# Changing an antibody's contacts with a BON domain protein

Target, a BON domain-containing protein from Roseiarcus fermentans: MTDLGTQVANALHWNLAIPRHRVTAEEKQGLVVLQGVVELDQQKFCAEATARRVPGVVDVRNEIAVRDVNRLVGARREET

Starting antibody Fv: VH: QVQLQQSGAELVRPGTSVKVSCKASGYTFTSRLIEWIKQRPGQGLEWIGVILPRDGETNYNEKFRVKATLTADKSSSTAYMQLSSLTSDDSAVYFCARAAMNYWGQGTLVTVSA VL: DIVMTQAAPSVPVTPGESVSISCRSSKSLLYSNGNAQLFWFLQRPGQSPQVLIYRVSTRYSGVPDRFSGSGSGTAFTLRISRVEAEDVGVYYCMQIHGILLTFGSGTRLEIK

Computed backbone of the complex, before any changes:
């Protein structure tokens, strides 16, 4: 049987809604810690839901950061 | 033991709204996703959406994005689904289920009838 | 969007015989080592669905070993050996794709 950490990592890797190679998962005793950087809040939630849907996962700590490039565009507009 | 207890059957008129509840017990309510599923009579299962009760974050099947609103009340360990602008197509049994889909509520029959 | 199709709406079986239930995805499930997020459920008459199989072939705890899952790509199979009366009900496959859960159309197992 594939260990739980590997199951979570594969679920994230093959989920096309999550940017490839931007999210990592560490698992210990059913607790999964997600780390990485994504561009959209919905990608962060999709990664968390993906992990929580793997049988055997008890809880998730989502440490994924969201970088919102749209704030930079908005700042330029205000200056003009 | 883990249990999801849903509210009772609803008989409602077209154009109104209904709110189905799903009370969780036997686990840490905030640590698990709640999925909502529709089953029309004699038909298959259709996923409506998901909520994480910890912070109320949701995502919906696009088909239900306007129809359904998912909420959760952490103080009562209860998830809710509100269906709006009811039509006969909304007549179904609605289930809540805890991820990873190994615990299901008993279902709530909603009948929309003039 | 992905459509999950179970071509047989019902399958008759004689108790003690084996049966296979098919599920086909409209798009190939991406995986490199059998980690497709494909589930099988049984809904017995008047009951809520219960999970049997996850990740194509892994049985949930308490599920008898006469239930087995297989497949890859677009084609998946649930096999039930030595069918018993308690196996009557509707069998659904389900796939996780992105955030979405998509169920198959269902196959009713009936005793002849």
């Amino acid at each position: 049987m594939t260990d739980l950490g590997t199951q979570v990592a594969n679920a994230l890797h093959w989920n096309l809604a999550i940017p490839r190679h931007r999210v990592t998962a560490e698992e210990k005793q059913g607790l999964v810690v997600l780390q990485g950087v994504v561009e959209l809040d919905q990608q962060k939630f999709c990664a968390e839901a993906t992990a929580r849907r793997v049988p055997g996962v008890v809880d998730v700590r989502n440490e994924i950061a969201v970088r919102d490039v749209n704030r930079l565009v908005g700042a330029r507009r205000e200056e003009t | 033991q883990v249990q999801l207890q849903q509210s009772g059957a609803e008989l409602v008129r077209p154009g109104t709204s209904v709110k189905v509840s799903c009370k969780a017990s036997g686990y840490t309510f905030t640590s698990r996703l709640i999925e909502w599923i529709k089953q029309r009579p004699g038909q298959g299962l259709e996923w409506i959406g998901v909520i994480l009760p910890r912070d109320g974050e949701t995502n919906y099947n696009e088909k239900f994005r306007v129809k359904a609103t998912l909420t959760a009340d952490k103080s009562s360990s209860t998830a809710y689904m509100q269906l709006s602008s009811l039509t006969s197509d909304d007549s179904a049994v609605y289930f809540c289920a805890r991820a990873a889909m190994n615990y299901w509520g008993q279902g709530t029959l909603v009948t929309v009838s003039a | 969007d992905i459509v999950m199709t179970q071509a047989a709406p019902s399958v008759p079986v004689t108790p003690g015989e084996s049966v296979s239930i098919s599920c086909r995805s409209s798009k190939s499930l991406l995986y490199s080592n059998g980690n497709a997020q494909l589930f099988w459920f049984l809904q017995r008459p008047g009951q809520s669905p219960q999970v049997l199989i996850y990740r194509v072939s892994t049985r949930y705890s308490g599920v008898p070993d006469r239930f087995s899952g297989s497949g890859s790509g677009t084609a998946f199979t649930l096999r039930i050996s030595r069918v018993e009366a308690e196996d009557v009900g509707v069998y659904y496959c389900m796939q996780i794709h992105g955030i979405l859960l998509t169920f198959g159309s269902g196959t009713r197992l009936e005793i002849k």

The site is largely helical. VH covers the target's Phe45, Glu48, Ala49, Arg52 and Arg53, while VL reaches Trp14, Asn15 and Leu16. Both chains meet Arg53 and Pro55. Residues labelled VH or VL belong to the antibody and are numbered sequentially along each chain; all others belong to the target.

All structures and binding effects here are computed, not measured, and may be mistaken. Each candidate is compared with the baseline, the best design so far.

## 1. VH position 100

What happens with proline in place of VH Ala100, which rests against Arg53 and Pro55 from CDR-H3?

Result: Predicted affinity rises, and this becomes the baseline. Proline keeps both contacts, and its ring may stiffen the loop in a suitable shape.

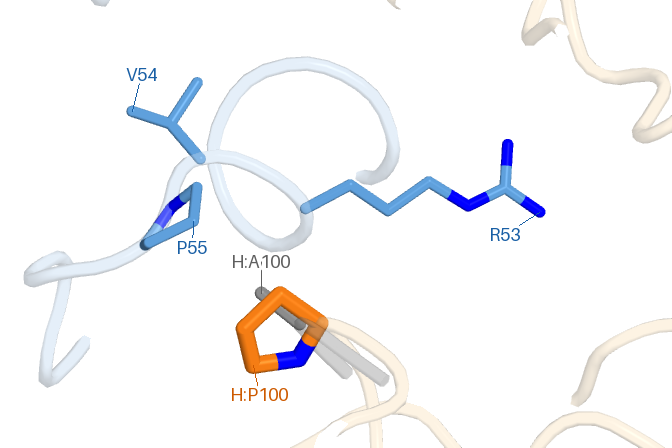
Proline in place of VH Ala100 beside Arg53, Val54 and Pro55, with the old side chain gray, the new one orange and the target blue. The close-ups each come from a single predicted structure, whose polar contacts are dashed; some don't hold up in repeat predictions, and the text doesn't count them.

## 2. VH position 55

VH Asp55, in CDR-H2, makes no lasting target contact. Does tyrosine in its place matter?

Result: Predicted binding is essentially unchanged, so the baseline stays. Tyrosine finds no steady partner either, although neighbouring VH Arg54 moves its salt bridge from Glu48 to Asp59.

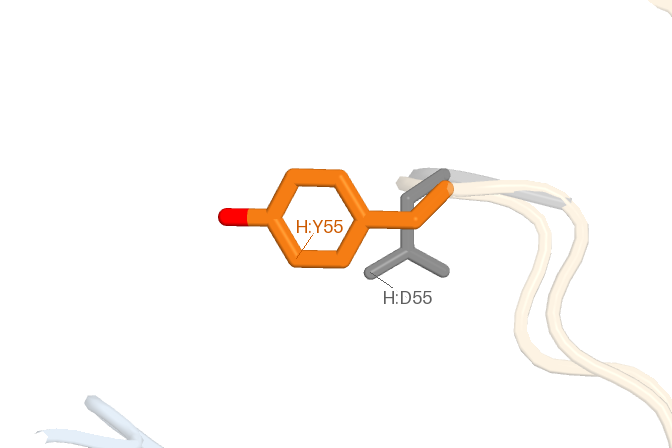
Tyrosine in place of VH Asp55, with no target residue near enough to draw.

## 3. VH 100 with VL 31 and 54

VH Pro100 touches Arg53 and Pro55, VL Tyr31 touches Trp14, and VL Tyr54 touches Pro55. What follows from serine in place of the proline and arginine in place of both tyrosines?

Result: The candidate ranks far lower, with no reliable model of the complex. Losing three rings from largely nonpolar contacts could explain this, but the changes cannot be separated.

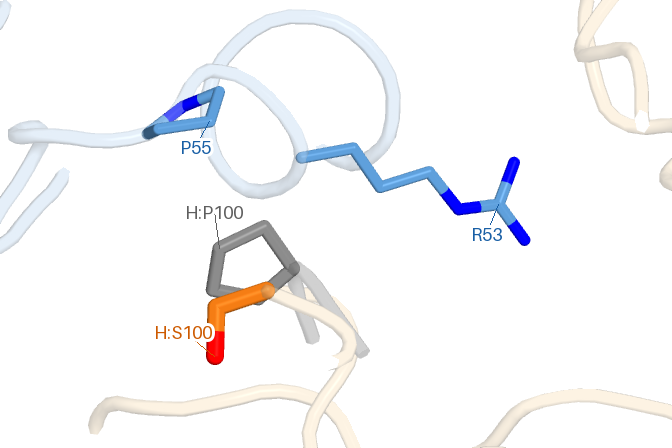
Serine in place of VH Pro100 near Arg53 and Pro55, overlaid on the earlier design's pose.

## 4. VH 57 and 100 with VL 30

How does the design fare with glycine in place of VH Glu57, alanine in place of VH Pro100 and glutamine in place of VL Leu30? The old residues lie against Phe45, the Arg53–Pro55 patch and Trp14, respectively.

Result: Predicted binding is much weaker. Glycine hardly reaches Phe45, alanine keeps only Pro55, and glutamine makes a backbone hydrogen bond with Trp14. Thinner packing at all three spots is a plausible cause.

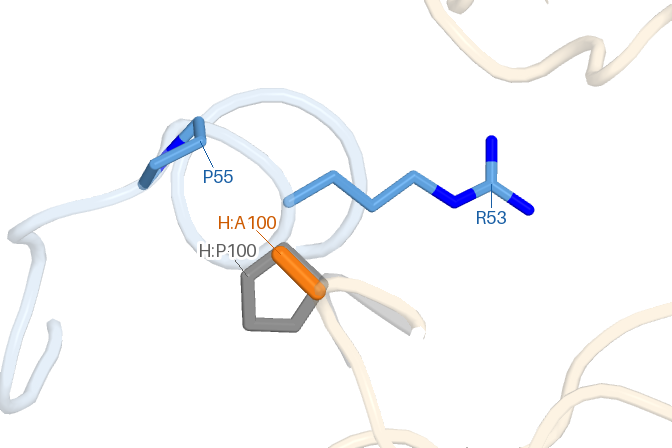
Alanine in place of VH Pro100, beside Arg53 and Pro55.

## 5. VH position 54

VH Arg54 forms a salt bridge with Glu48 but sits near the like-charged Arg52. What does glutamate in its place do?

Result: Predicted affinity falls. Glutamate pairs with Arg52 but now faces Glu48, exchanging one repulsion for another. With Asp59 also nearby, this patch probably suits a positive charge better.

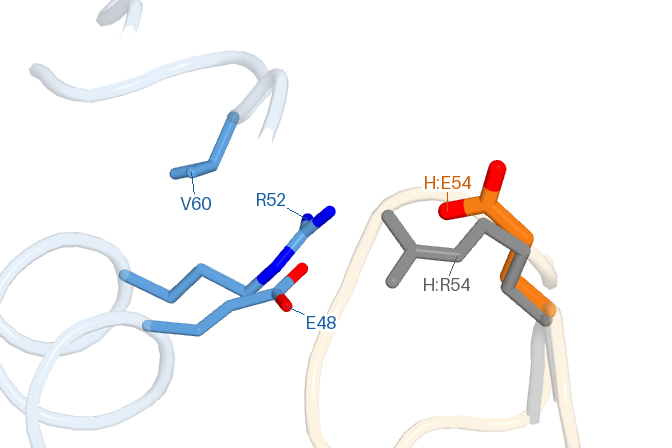
Glutamate in place of VH Arg54, among Glu48, Arg52 and Val60.

## 6. VH positions 31, 55 and 101

VH Ser31 makes a backbone hydrogen bond with Arg52, while VH Asp55 and VH Met101 have no steady target partners. What about arginine in place of the serine and tyrosine in place of the other two?

Result: Predicted binding is improved, and all three changes enter the baseline. VH Arg31 keeps the backbone bond and adds packing and a salt bridge with Asp59, which VH Arg54 also turns toward. VH Tyr101 hydrogen-bonds to Arg53. VH Tyr55 remains unengaged and was neutral alone, so the other two are the likelier contributors.

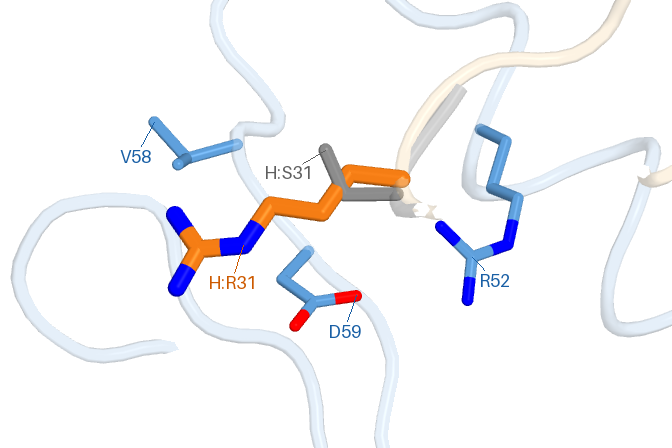
Arginine in place of VH Ser31, with Arg52, Val58 and Asp59.

## 7. VH position 57

VH Glu57 leans on Phe45, close to the like-charged Glu48. What is the effect of glycine in its place, this time alone?

Result: The candidate ranks about level and is not kept. Most of the Phe45 contact goes, perhaps offset by relief of the repulsion. This suggests that candidate 4 suffered mainly from its other changes.

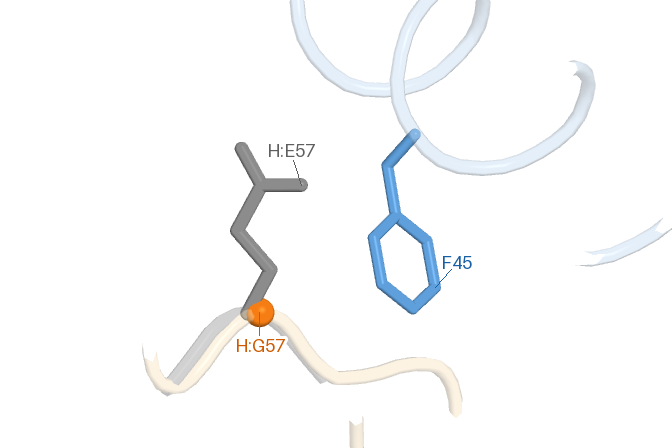
Glycine in place of VH Glu57, near Phe45.

## 8. VH 57 with VL 54 and 99

What comes of serine in place of VH Glu57, histidine in place of VL Tyr54 and phenylalanine in place of VL Ile99? The glutamate touches Phe45 and the tyrosine Pro55; the isoleucine, in CDR-L3, contacts Cys46 and makes a backbone hydrogen bond with Arg53.

Result: Predicted affinity rises, making this the baseline. VL Phe99 keeps the backbone bond and spreads across Asn15, Ala17, Cys46, Ala49 and Arg53. Serine retains Phe45 without the negative charge, and histidine retains Pro55. Better filling by the phenyl ring is a likely reason, though no candidate tests it alone.

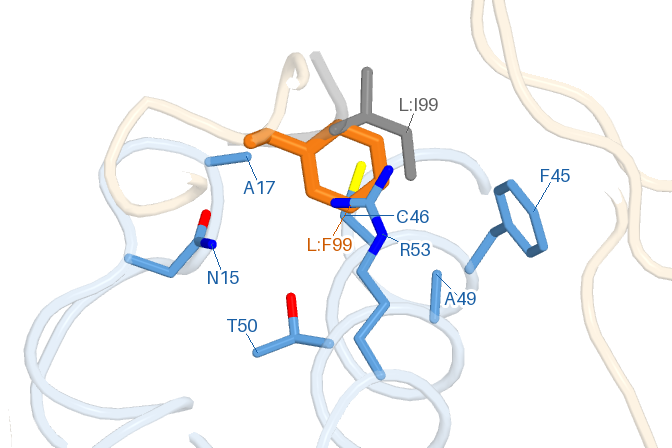
Phenylalanine in place of VL Ile99, among Asn15, Ala17, Phe45, Cys46, Ala49, Thr50 and Arg53.

## 9. VH 33 and 52 with VL 35

VH Leu33 nestles against Phe45, Ala49, Arg52 and Arg53; VH Leu52 meets Phe45, Glu48 and Arg52; VL Asn35 grazes Thr2. What happens with proline, isoleucine and valine in their respective places?

Result: Predicted affinity falls sharply. Proline reaches only Arg52, isoleucine shifts to Glu48 and Ala49, and valine has no steady contact. Both VH positions let go of Phe45, which probably matters most.

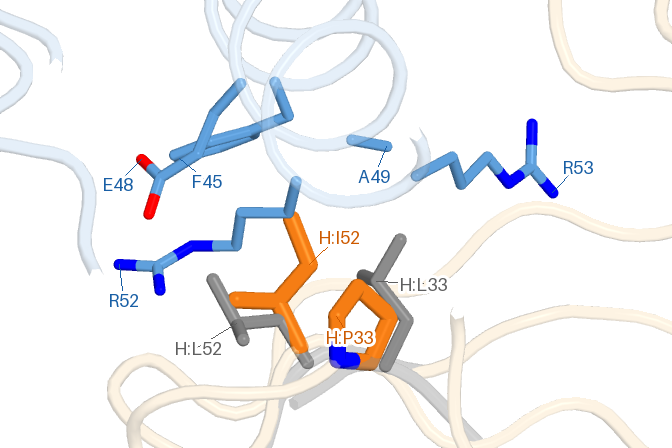
Isoleucine in place of VH Leu52 and proline in place of VH Leu33, with Phe45, Glu48, Ala49, Arg52 and Arg53.

## 10. VH position 33

VH Leu33 touches Phe45 and Ala49 as well as Arg52 and Arg53. How does aspartate in its place compare?

Result: Predicted binding is greatly reduced. Aspartate forms a salt bridge with Arg52 but gives up the other contacts, and VH Val50 and VH Asn59 also leave Phe45. A charge pair apparently cannot replace leucine's hydrophobic fit.

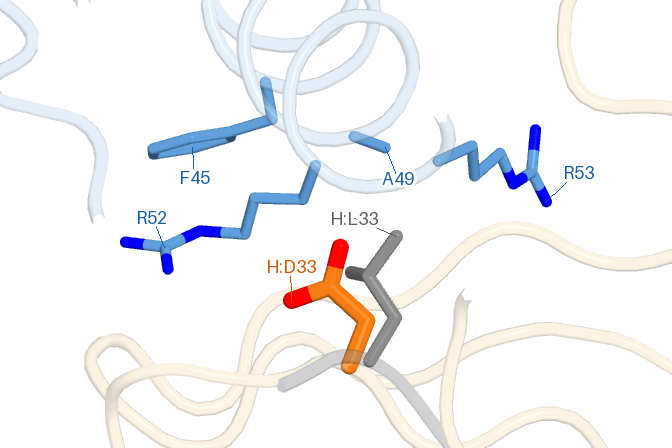
Aspartate in place of VH Leu33, with Phe45, Ala49, Arg52 and Arg53.

## 11. VH position 59

What about tryptophan in place of VH Asn59, which hydrogen-bonds to Gln42 and touches Phe45?

Result: This one ranks lower. Tryptophan contacts Phe45, Cys46 and Ala49, but the Gln42 bond disappears, and VH Leu33, Val50 and Leu52 all lose Phe45. The bulky ring seems to displace its neighbours' packing.

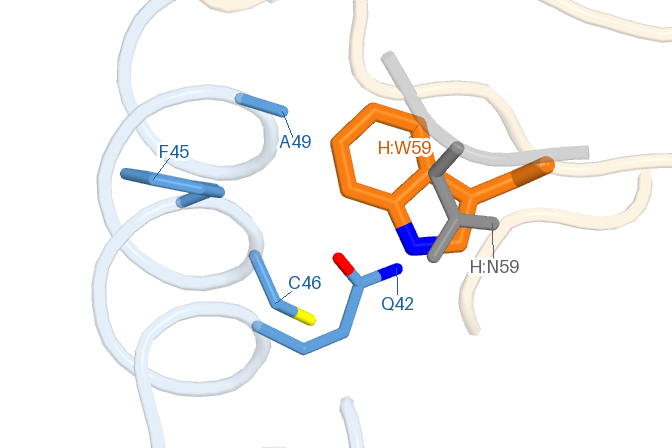
Tryptophan in place of VH Asn59, with Gln42, Phe45, Cys46 and Ala49.

## 12. VH 57 with VL 96 and 97

VH Ser57 touches Phe45. VL Ile96 rests on Arg53 and makes a backbone hydrogen bond with Asn15, while VL His97 bonds to the backbone of Trp14 and Leu16. What follows from asparagine in place of the serine and threonine in place of both VL residues?

Result: Predicted binding is about the same, and the baseline stands. Asparagine still touches Phe45. Some Arg53 packing and the Trp14 bond go, but backbone bonds with Asn15 and Leu16 persist, which may explain the tolerance.

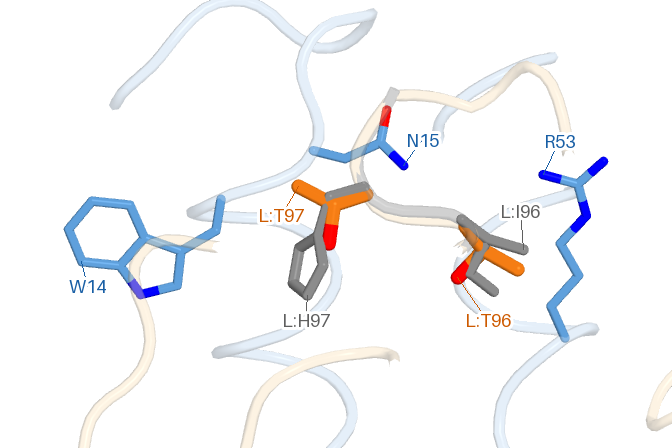
Threonine in place of VL His97 and VL Ile96, near Trp14, Asn15 and Arg53.

## 13. VH 33 and 59 with VL 60

How does a candidate fare with phenylalanine in place of VH Leu33, isoleucine in place of VH Asn59 and threonine in place of VL Tyr60? Leucine spans the helix from Phe45 to Arg53, asparagine meets Gln42 and Phe45, and tyrosine only brushes Pro55.

Result: It ranks far lower, and its placement on the target is uncertain. Crowding near Phe45 and loss of the Gln42 bond are possible causes, but there are no dependable contacts to check.

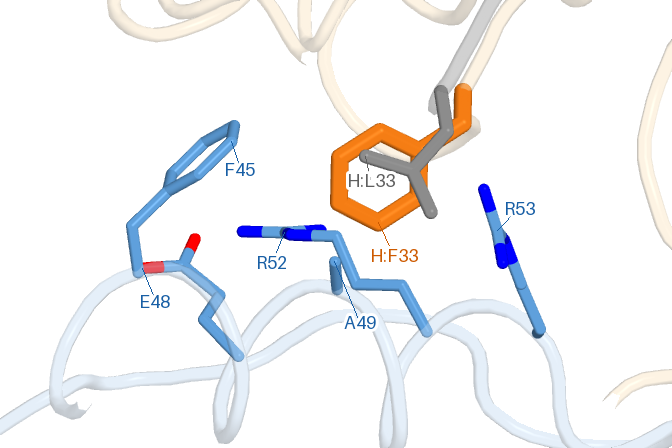
Phenylalanine in place of VH Leu33, with Phe45, Glu48, Ala49, Arg52 and Arg53.

## 14. VH 57 and 99 with VL 98

VH Ser57 touches Phe45, VH Ala99 sits against Arg53, and VL Gly98 skims Leu16. What do lysine, aspartate and threonine do in their respective places?

Result: Predicted binding is much weaker. Lysine keeps Phe45 and gains a salt bridge with Asp41, but aspartate and threonine make only glancing contacts. VH Tyr101 loses its bond to Arg53, VH Asn59 its bond to Gln42, and VH Leu33 its contact with Phe45. Enlarging two small residues near Arg53 may unsettle the fit.

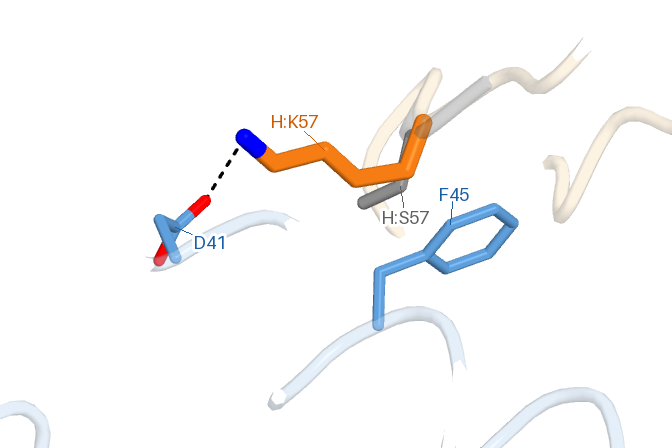
Lysine in place of VH Ser57, with Asp41 and Phe45.

## 15. VH 31 and 99 with VL 96

What happens with glutamate in place of VH Arg31 and arginine in place of both VH Ala99 and VL Ile96? The first pairs with Asp59, and the other two flank Arg53.

Result: The candidate ranks far lower and yields no trustworthy binding pose. Each change could bring like charges together, at Asp59 or Arg53, though their shares in the loss are unknown.

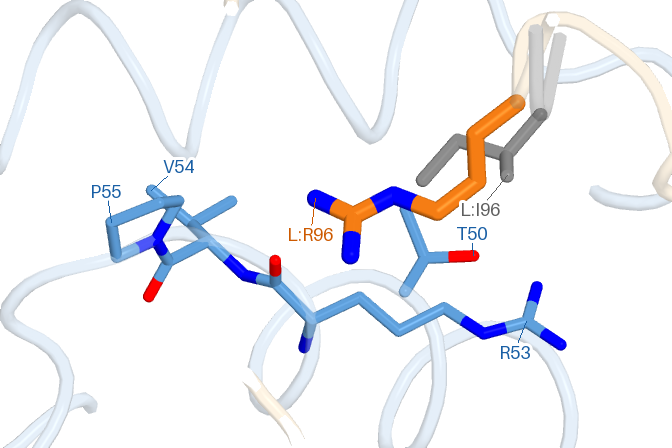
Arginine in place of VL Ile96 near Thr50, Arg53, Val54 and Pro55, overlaid on the earlier design's pose.

## What this target wants

Candidate 8 is the best overall, ranking far higher than the start with a confidently predicted interface. It carries VH Arg31, Tyr55, Ser57, Pro100 and Tyr101, plus VL His54 and Phe99.

Final sequence: VH: QVQLQQSGAELVRPGTSVKVSCKASGYTFTRRLIEWIKQRPGQGLEWIGVILPRYGSTNYNEKFRVKATLTADKSSSTAYMQLSSLTSDDSAVYFCARAPYNYWGQGTLVTVSA VL: DIVMTQAAPSVPVTPGESVSISCRSSKSLLYSNGNAQLFWFLQRPGQSPQVLIHRVSTRYSGVPDRFSGSGSGTAFTLRISRVEAEDVGVYYCMQIHGFLLTFGSGTRLEIK

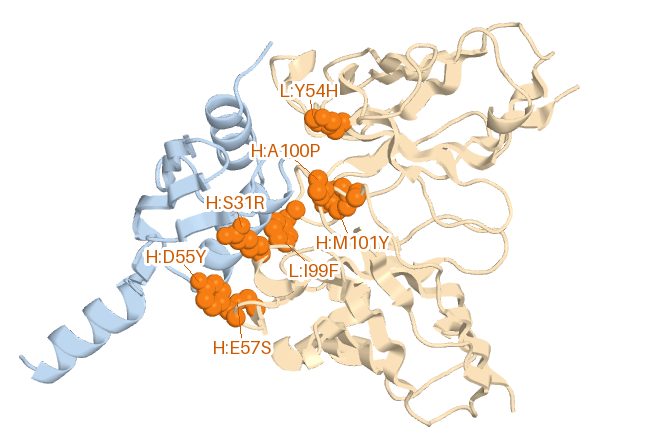
The final complex, with the target pale blue, the antibody pale orange and side chains that differ from the start as orange spheres.

The predictions favor a snug hydrophobic cover for Phe45 and Ala49, built from VH Leu33, Val50 and Leu52, with the compact, polar VH Asn59 bonding to Gln42. VH Pro100 suits Pro55. The best design also puts an aromatic ring at VL 99, between Ala17 and Cys46, and keeps VL Leu30 and Tyr31 on Trp14.

Around Arg53, the favored arrangement is a salt bridge from VH Glu35, a hydrogen bond from VH Tyr101 and a small residue at VH 99. Positive side chains at VH 31 and 54 suit Asp59. VH 55 and 57 are more forgiving, as VL 96 and 97 appear to be while their backbone bonds survive.

The predictions argue against negative charge at VH 33 or 54, great bulk at VH 59 and, less certainly, added positive charge beside Arg53. They also disfavor gaining a salt bridge at the cost of the packing around Phe45.